# Sequential Substitutions in a 77-Residue Minibinder Against a CHC2-Type Zinc Finger Protein

## The target and the starting design

The target is a zinc finger CHC2-type domain-containing protein from Candidatus Raymondbacteria bacterium RIFOXYD12_FULL_49_13; the sequence used may be one domain of it. Structures and outcomes alike are computed: each result is a predicted change in binding, and none was measured.

Target sequence: MSSYTSNLLHFLDKDGNIPQDIHPEGKKMASFLTSVVDKVSASFPFIKTSIETGLKCGKKNCQEDIIGALDNINQPIHWYCMKCGDNGTISDWKGSQWDHSKKIAEDNPSKKQAG

Starting binder sequence: NNSRRYDLPRRDLGIRGFAIHASKRGYPVIILFFDGRIEFLPAKSLKQAERVIRKLASAKNPEEFRRRLEKFRRELQ

In silico complex, binder last:
Amino acid sequence: MSSYTSNLLHFLDKDGNIPQDIHPEGKKMASFLTSVVDKVSASFPFIKTSIETGLKCGKKNCQEDIIGALDNINQPIHWYCMKCGDNGTISDWKGSQWDHSKKIAEDNPSKKQAG
Amino acid sequence: NNSRRYDLPRRDLGIRGFAIHASKRGYPVIILFFDGRIEFLPAKSLKQAERVIRKLASAKNPEEFRRRLEKFRRELQ
């Protein structure tokens, strides 16, 4: 069982994209973290406990389901492997291109809901 | 949709609440919502998960809470 502390911005360039010239292991981790952000932020605040992300644990001989959880919009996103207990946090995800909480607000501005 | 929340706040323990996420292919996991962080604790059954939550939520003080949590982590691994 391993515990990971990740800052999403450390995996992104100045434009908020995953750089193409990073190490393959770094690219794999960045893809996983951004996918967790994508899935968890899309469920917030509708699901206030935990969600099944549909992602698989990257650990060899595990490949089991990853759940994600977010207690508050201003806190790190947490993820956990249901089998091996590998887990982590993702900070600085808010406002990233995978943050659906921001996109939901932009797609449904207050004037659009006046009626 | 496979999780259930137990709003048993204990501000003196730094706890906002608990949840249980039911695994489709394995054992449930207890989710502990602390102020500012989340912790996970696997359980062997839903009944055991609920019992553990009750025992943690009934702790008299933070030291007893942490001691019980550490005990359960050892027993449930």

The starting design was modelled with its four strands over a target surface formed by strand residues Ser50, Ile51, Glu52, Ile67, Ala69, His78 and Tyr80, together with neighbouring loops. On binder strand 1, Ser3 hydrogen-bonded to target Thr49 and to the backbone of Ser50, while Arg5 hydrogen-bonded to the backbone of Lys48. On strand 2, His21 hydrogen-bonded to Ser50 and Glu52 and lay against Ile51, Ile67 and Met82; Arg16 formed a salt bridge with Asp71. On strands 3 and 4, the binder's Val29, Phe33, Ile38 and Phe40 supplied mostly nonpolar contacts, with Phe40 lying along His78, Trp79 and Tyr80.

Each step below was compared with the reference, meaning the best design up to that point.

## S3T + G26K

Per the model, binding after S3T + G26K moved upward relative to the starting design, and both substitutions were carried forward. Thr3, on strand 1, kept the hydrogen bond to the backbone of target Ser50 and gained another to Ser50 itself, giving up the one to Thr49. Position 26, on strand 3, had no steady partner as glycine; Lys26 formed a salt bridge with target Glu64 and rested on Met82. A positive side chain near an acidic residue plausibly helped, but the two changes were not separated.

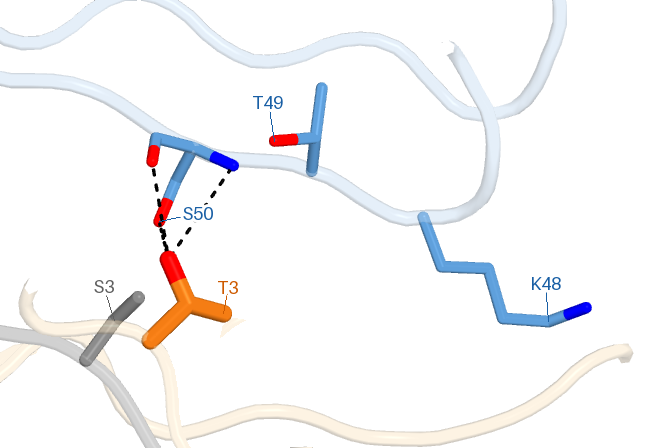
S3T, with the old side chain in gray, the new one in orange and target residues Lys48, Thr49 and Ser50 in blue. Throughout, dashed lines are the polar contacts of just the one model drawn; the discussion ignores those that don't recur across predictions.

## R16K

For the substitution R16K, the predicted standing was below the reference, which was retained. Arg16, on strand 2, had a salt bridge with target Asp71 and sat near the like-charged Lys48. Lys16 kept the salt bridge, and the repulsive proximity was no longer seen. Small shifts followed elsewhere: the binder's Arg5 moved from Lys48 to Thr49, and Val29 lost its contact with Ile67. These contacts do not clearly explain the loss, since the charge was conserved.

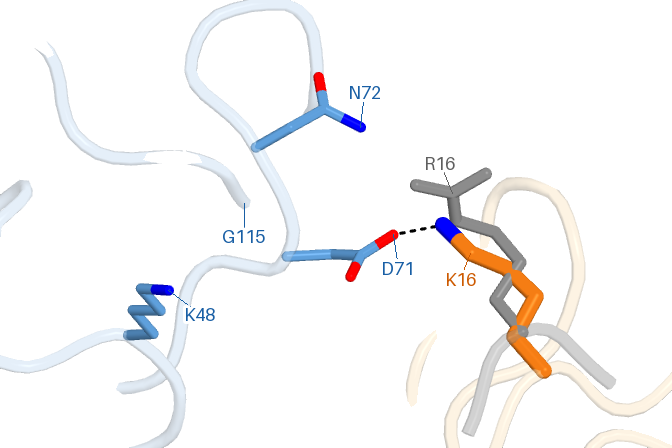
R16K, shown with target residues Lys48, Asp71, Asn72 and Gly115.

## S23Y + V29L

Once S23Y + V29L was made, the predicted interaction with the target was undermined, and the reference stood. Ser23, on strand 2, had only grazed target Glu52 and Met82; Tyr23 lay more fully against Glu52. On strand 3, Leu29 kept Val29's contacts with Ile67 and Tyr80 and added Met82. Locally, then, contact grew. The one visible cost was that the binder's Phe40 exchanged Ile67 for Trp79. The contacts do not account for the result, and the two substitutions cannot be told apart.

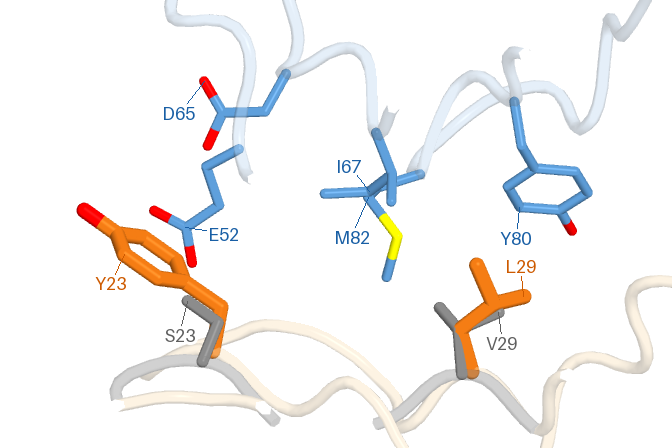
V29L and S23Y, shown with target residues Glu52, Asp65, Ile67, Tyr80 and Met82.

## K26R + F34L

K26R + F34L was scored as neutral: predicted binding was about the same as the reference, which was kept. Arg26, on strand 3, reproduced the salt bridge of Lys26 with target Glu64 and its contact with Met82. In the adjoining loop, Leu34 touched Asp71 as lightly as Phe34 had. Because arginine and lysine carry the same charge, the matching result at position 26 is unsurprising.

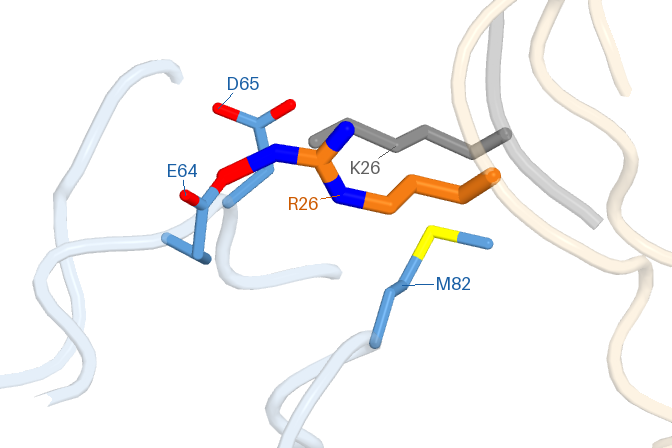
K26R, shown with target residues Glu64, Asp65 and Met82.

## F33M + P42W

The F33M + P42W mutant should bind the target far less avidly than the reference, according to the prediction, and it was set aside. In the reference, Phe33 on strand 3 lay against target Lys48 and Asp71, and Pro42 on strand 4 came only marginally near Tyr80. The mutant complex could not be placed reliably, so its new contacts cannot be read. Nor does this step show which substitution did the damage.

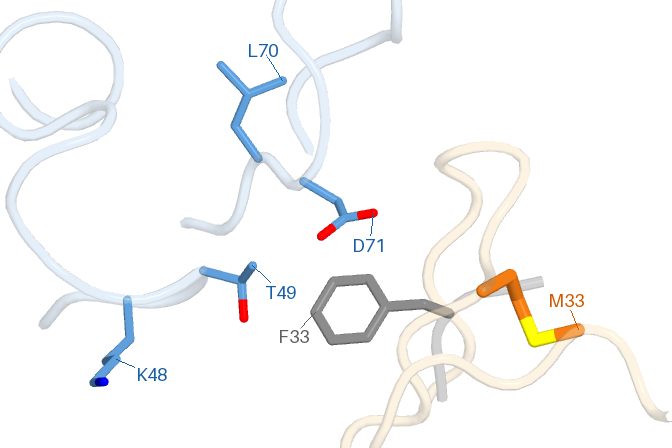
F33M, shown with target residues Lys48, Thr49, Leu70 and Asp71.

## R5L + V29W

Per the model, binding after R5L + V29W moved sharply downward, and the reference was unchanged. Arg5, on strand 1, had hydrogen-bonded to the backbone of target Lys48 and lain along that residue; Val29, on strand 3, had nestled against Ile67 and Tyr80. The mutant's pose was too uncertain to interpret. Leucine cannot replace arginine's charge or hydrogen bonding, which may have contributed, but the much bulkier Trp29 was introduced at the same time.

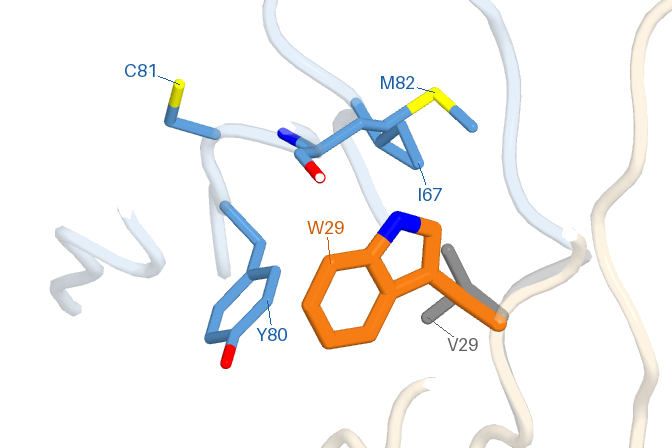
V29W, shown with target residues Ile67, Tyr80, Cys81 and Met82.

## Q77R

For the substitution Q77R, the predicted standing was level with the reference, which was retained. Gln77, at the binder's C-terminal end, had made only a glancing approach to target Met1, and Arg77 found no lasting partner. With so little contact at stake before or after, a flat result is what one would expect.

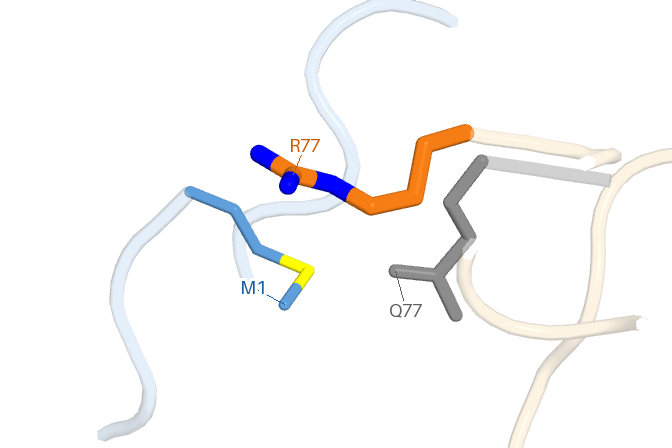
Q77R, shown with target residue Met1.

## Y27Q

Once Y27Q was made, the predicted interaction was undermined, and Tyr27 stayed in the reference. This strand 3 residue had only skimmed target Met82, and Gln27 made no steady contact at all. The surroundings rearranged: the binder's Pro28 settled against Tyr80 and Met82 and Ser23 against Met82, while Lys26 lost its salt bridge with Glu64 and Val29 its contact with Ile67. Swapping an aromatic ring for a polar chain may have disturbed this strand, though the direct contact lost was slight.

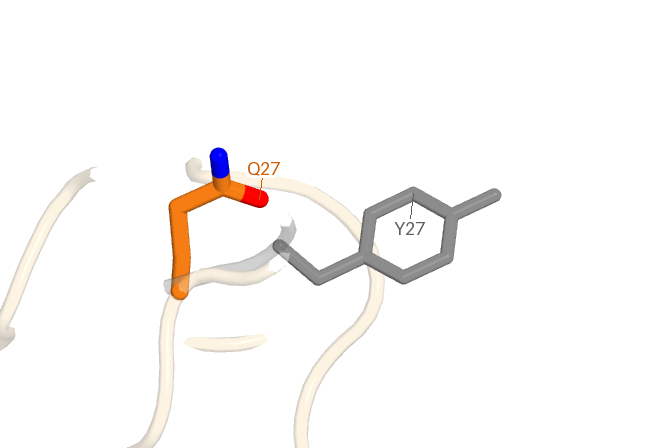
Y27Q, with no target residue close enough to be drawn.

## F33L + R37I

F33L + R37I was scored as a loss in predicted binding, and neither change was kept. Leu33, on strand 3, still met target Asp71 but traded Lys48 for Thr49. On strand 4, Ile37 brushed His78 much as Arg37 had. Elsewhere Arg5 gained a hydrogen bond to Thr49, while the binder's Asn2 lost one to Glu52. Leucine's lack of an aromatic ring is a possible reason for the decline, but the paired change at position 37 leaves this open.

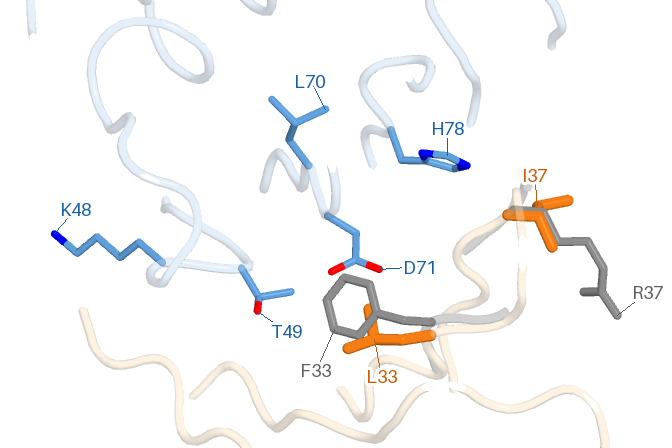
F33L and R37I, shown with target residues Lys48, Thr49, Leu70, Asp71 and His78.

## R5D + F40L

The R5D + F40L mutant should bind the target far less avidly than the reference, by prediction, and it was not adopted. Arg5 had held the backbone of target Lys48, while Phe40, on strand 4, had covered Ile67, Ala69, His78 and Tyr80. No dependable placement was obtained for the mutant. One substitution reversed a charge and the other removed an aromatic ring; either could have been costly, and this step does not separate them.

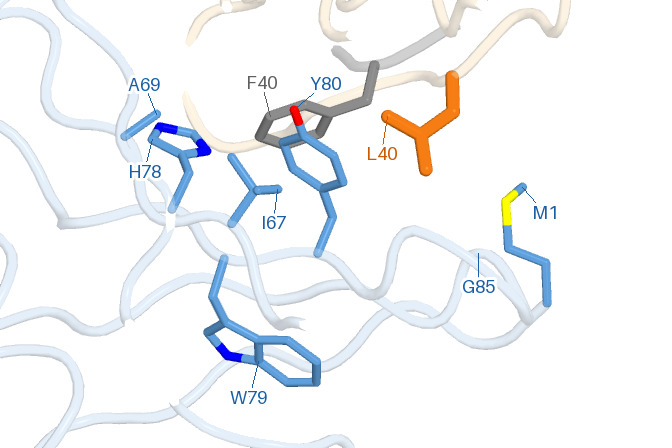
F40L, shown with target residues Met1, Ile67, Ala69, His78, Trp79, Tyr80 and Gly85.

## F40D

Per the model, binding after F40D moved far downward, so Phe40 remained in the reference. Here the substitution stood alone, and the predicted loss belongs to it. Phe40 had spread over target Ile67, Ala69, His78 and Tyr80, a largely nonpolar and aromatic surface. The complex with Asp40 could not be modelled with assurance, so no replacement contacts can be described. A small, negatively charged side chain is probably a poor match for that surface.

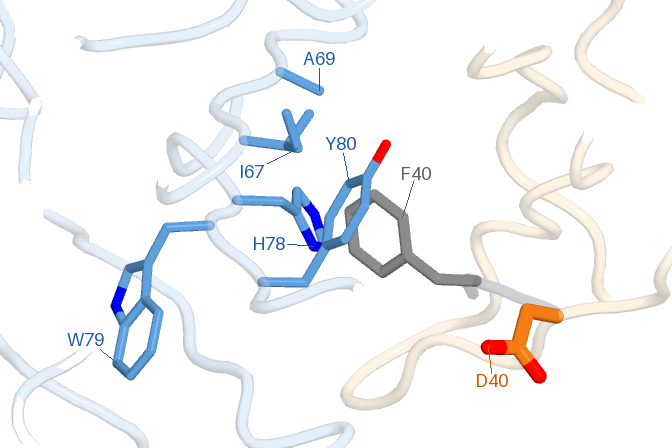
F40D, shown with target residues Ile67, Ala69, His78, Trp79 and Tyr80.

## F33M

For the substitution F33M, now made alone, the predicted standing was below the reference, which kept Phe33. Met33 lay against target Thr49, whereas Phe33 had met Lys48 and Asp71. The loss of the aromatic ring may matter here, as it may have with Leu33. The decline was plain but smaller than when F33M accompanied P42W, which suggests that Trp42, alone or in combination, added to the earlier damage.

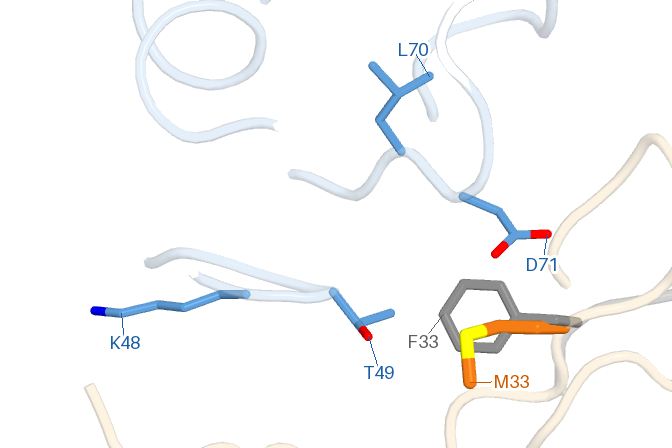
F33M as a single substitution, shown with target residues Lys48, Thr49, Leu70 and Asp71.

## P28V

Once P28V was made, the predicted interaction with the target was strengthened, and Val28 entered the reference. Pro28, on strand 3, had no steady contact in the reference; Val28 settled against target Tyr80 and Met82. His21 also regained Met82, and the binder's Lys24 formed a salt bridge with Asp65, although it now sat near the like-charged Lys56. Against this, Asn2 lost its hydrogen bond to Glu52 and Val29 its contact with Ile67. A nonpolar side chain meeting nonpolar and aromatic neighbours is a reasonable explanation for the gain.

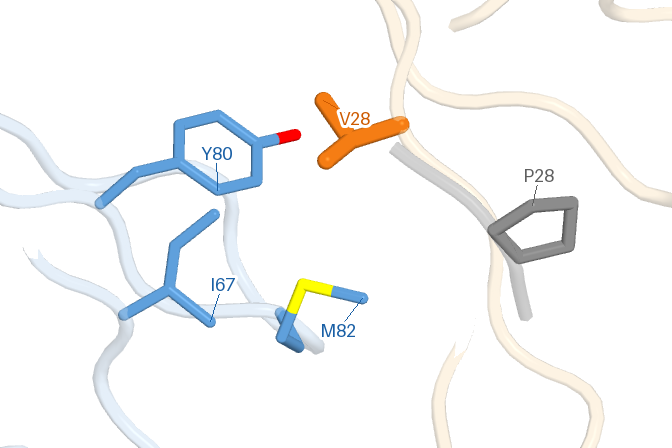
P28V, with the old binder laid onto the new pose and target residues Ile67, Tyr80 and Met82.

## T3Y + I38S

T3Y + I38S was scored as a large loss in predicted binding, and the reference was retained. Tyr3 was not short of contacts: it lay along target Lys48, Thr49 and Ser50 and hydrogen-bonded to Thr49, including its backbone, but Thr3's hydrogen bonds to Ser50 were gone. On strand 4, Ser38 kept the backbone hydrogen bond to His78 yet lost Ile38's contact with Ala69. The binder's Phe40 left Ala69 as well. Replacing a greasy isoleucine with a small polar serine may have been harmful, but the step does not isolate it.

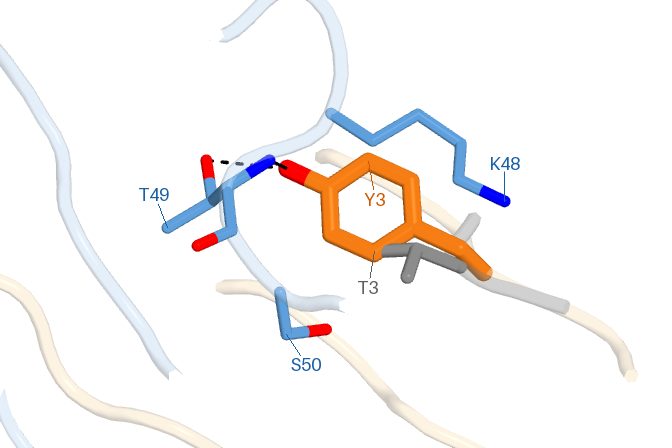
T3Y, shown with target residues Lys48, Thr49 and Ser50.

## K26W

The K26W mutant should bind the target about as the reference does, by prediction, so Lys26 was left in place. Trp26 kept the contacts with target Met82 and Lys83 but gave up the salt bridge with Glu64, and Phe40 moved off Ala69. The large aromatic surface may have compensated for the missing charge.

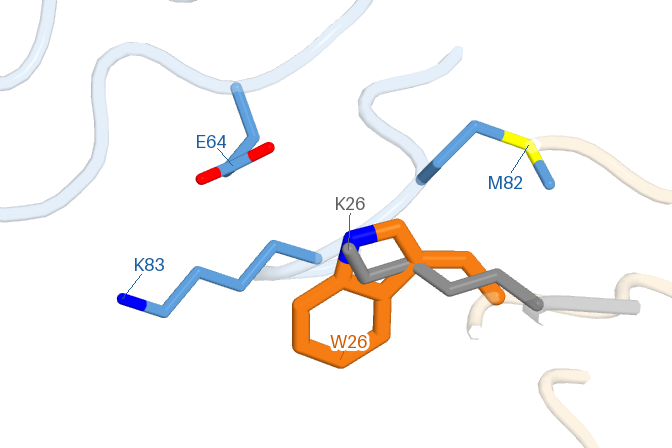
K26W, shown with target residues Glu64, Met82 and Lys83.

## G36S + F40Y

Per the model, binding after G36S + F40Y moved far downward, and neither substitution was carried forward. Ser36, on strand 4, gained a hydrogen bond to target Asp71, a backbone hydrogen bond to His78 and contact with Gln75. Tyr40, by contrast, kept only Tyr80 of the surface Phe40 had covered, losing Ala69 and His78. Ile38 also lost Ala69, and Leu32 lost Asp71. The added hydroxyl at position 40 may fit this nonpolar region poorly, though Ser36 could have contributed.

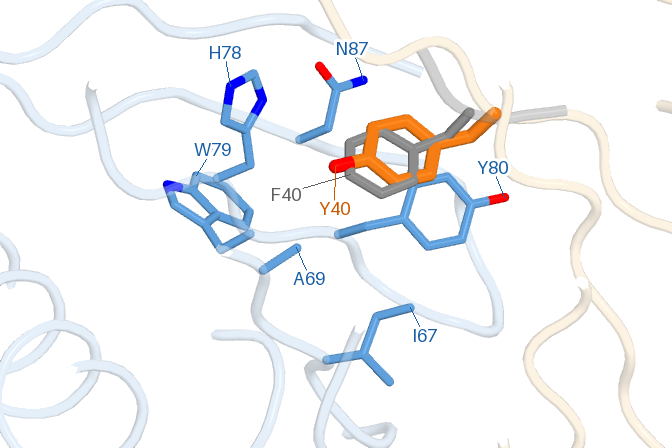
F40Y, shown with target residues Ile67, Ala69, His78, Trp79, Tyr80 and Asn87.

## P9T + I30M

For the pair P9T + I30M, the predicted standing was above the reference, and both substitutions were adopted. Position 9, in a loop, had no steady target contact as proline or as threonine. On strand 3, Met30 kept Ile30's contact with target Thr49 and extended to Ser50, while Phe40 lost Ala69. Methionine's longer side chain may account for the added contact, but the gain cannot be assigned to it with certainty.

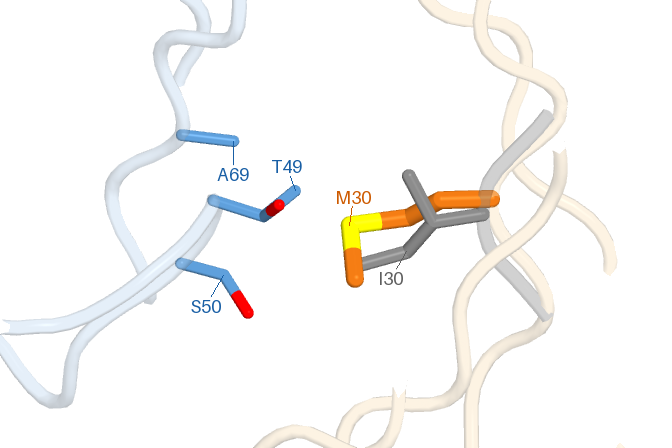
I30M, shown with target residues Thr49, Ser50 and Ala69.

## R5W + H21S

Once R5W + H21S was made, the predicted interaction was severely undermined, and the reference was kept. Arg5 had by then a hydrogen bond to target Thr49 and a salt bridge with Asp71; Trp5 lay against Lys48 and Thr49 with neither. On strand 2, Ser21 retained only a hydrogen bond to Ser50, losing the one to Glu52 and His21's broad contact with Ile51, Ile67 and Met82. Leu32 also withdrew from Thr49 and Asp71. Lost charge and lost side-chain size are both plausible causes, and they cannot be separated.

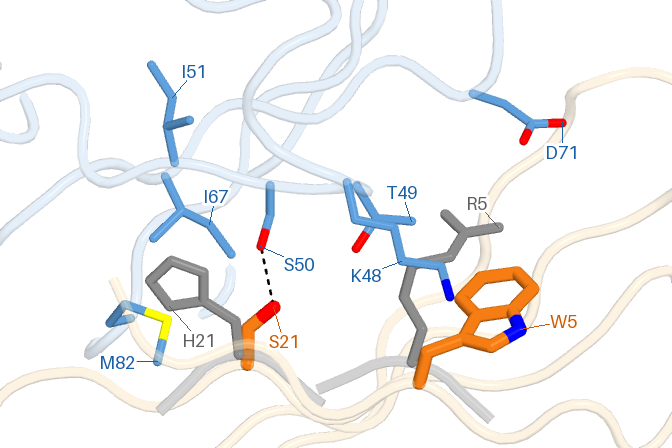
H21S and R5W, shown with target residues Lys48, Thr49, Ser50, Ile51, Ile67, Asp71 and Met82.

## The final design

The best design was therefore the one reached with P9T + I30M, which also carries S3T, G26K and P28V. It is predicted to bind far better than the starting design, and its modelled interface is confident.

Final binder sequence: NNTRRYDLTRRDLGIRGFAIHASKRKYVVMILFFDGRIEFLPAKSLKQAERVIRKLASAKNPEEFRRRLEKFRRELQ

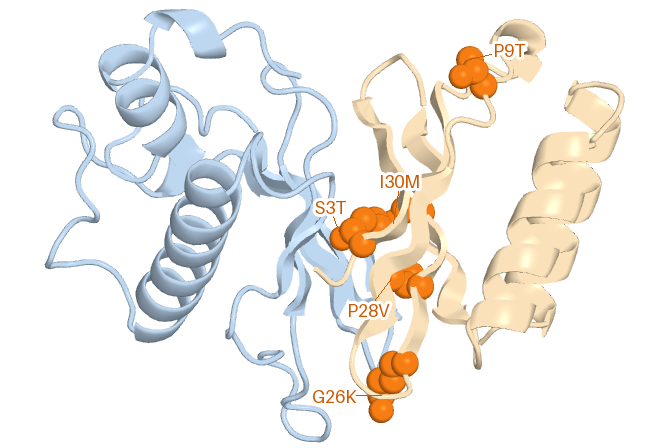
The whole final complex, with the target in pale blue, the binder in pale orange and the side chains that differ from the start as orange spheres.

## What this target wants from a binder

The predictions favor a nonpolar, aromatic centre flanked by well-placed polar and charged groups. Position 40 should stay phenylalanine, facing His78 and Tyr80: aspartate alone was very costly, and leucine and tyrosine failed in pairs. Phenylalanine is also favored at position 33, although its contacts shifted between models and the reason remains uncertain. Valine at position 28 suits Tyr80 and Met82.

At the polar edge, threonine at position 3 can hydrogen-bond to Ser50, and arginine at position 16 is preferred to lysine beside Asp71. Arginine at position 5 and histidine at position 21 appear valuable, but their replacements were never tested alone. The same caution applies to isoleucine at position 38, valine at position 29 and methionine at position 30.

Position 26 is more permissive: lysine, arginine and tryptophan performed similarly, though arginine was tested beside F34L. Position 77 seems to matter little. Tyrosine at position 27 is worth keeping despite its slight contact. Above all, the predictions advise against placing a negative charge at position 40, and against assuming that additional contacts will improve predicted binding, since several substitutions gained them and still lost ground.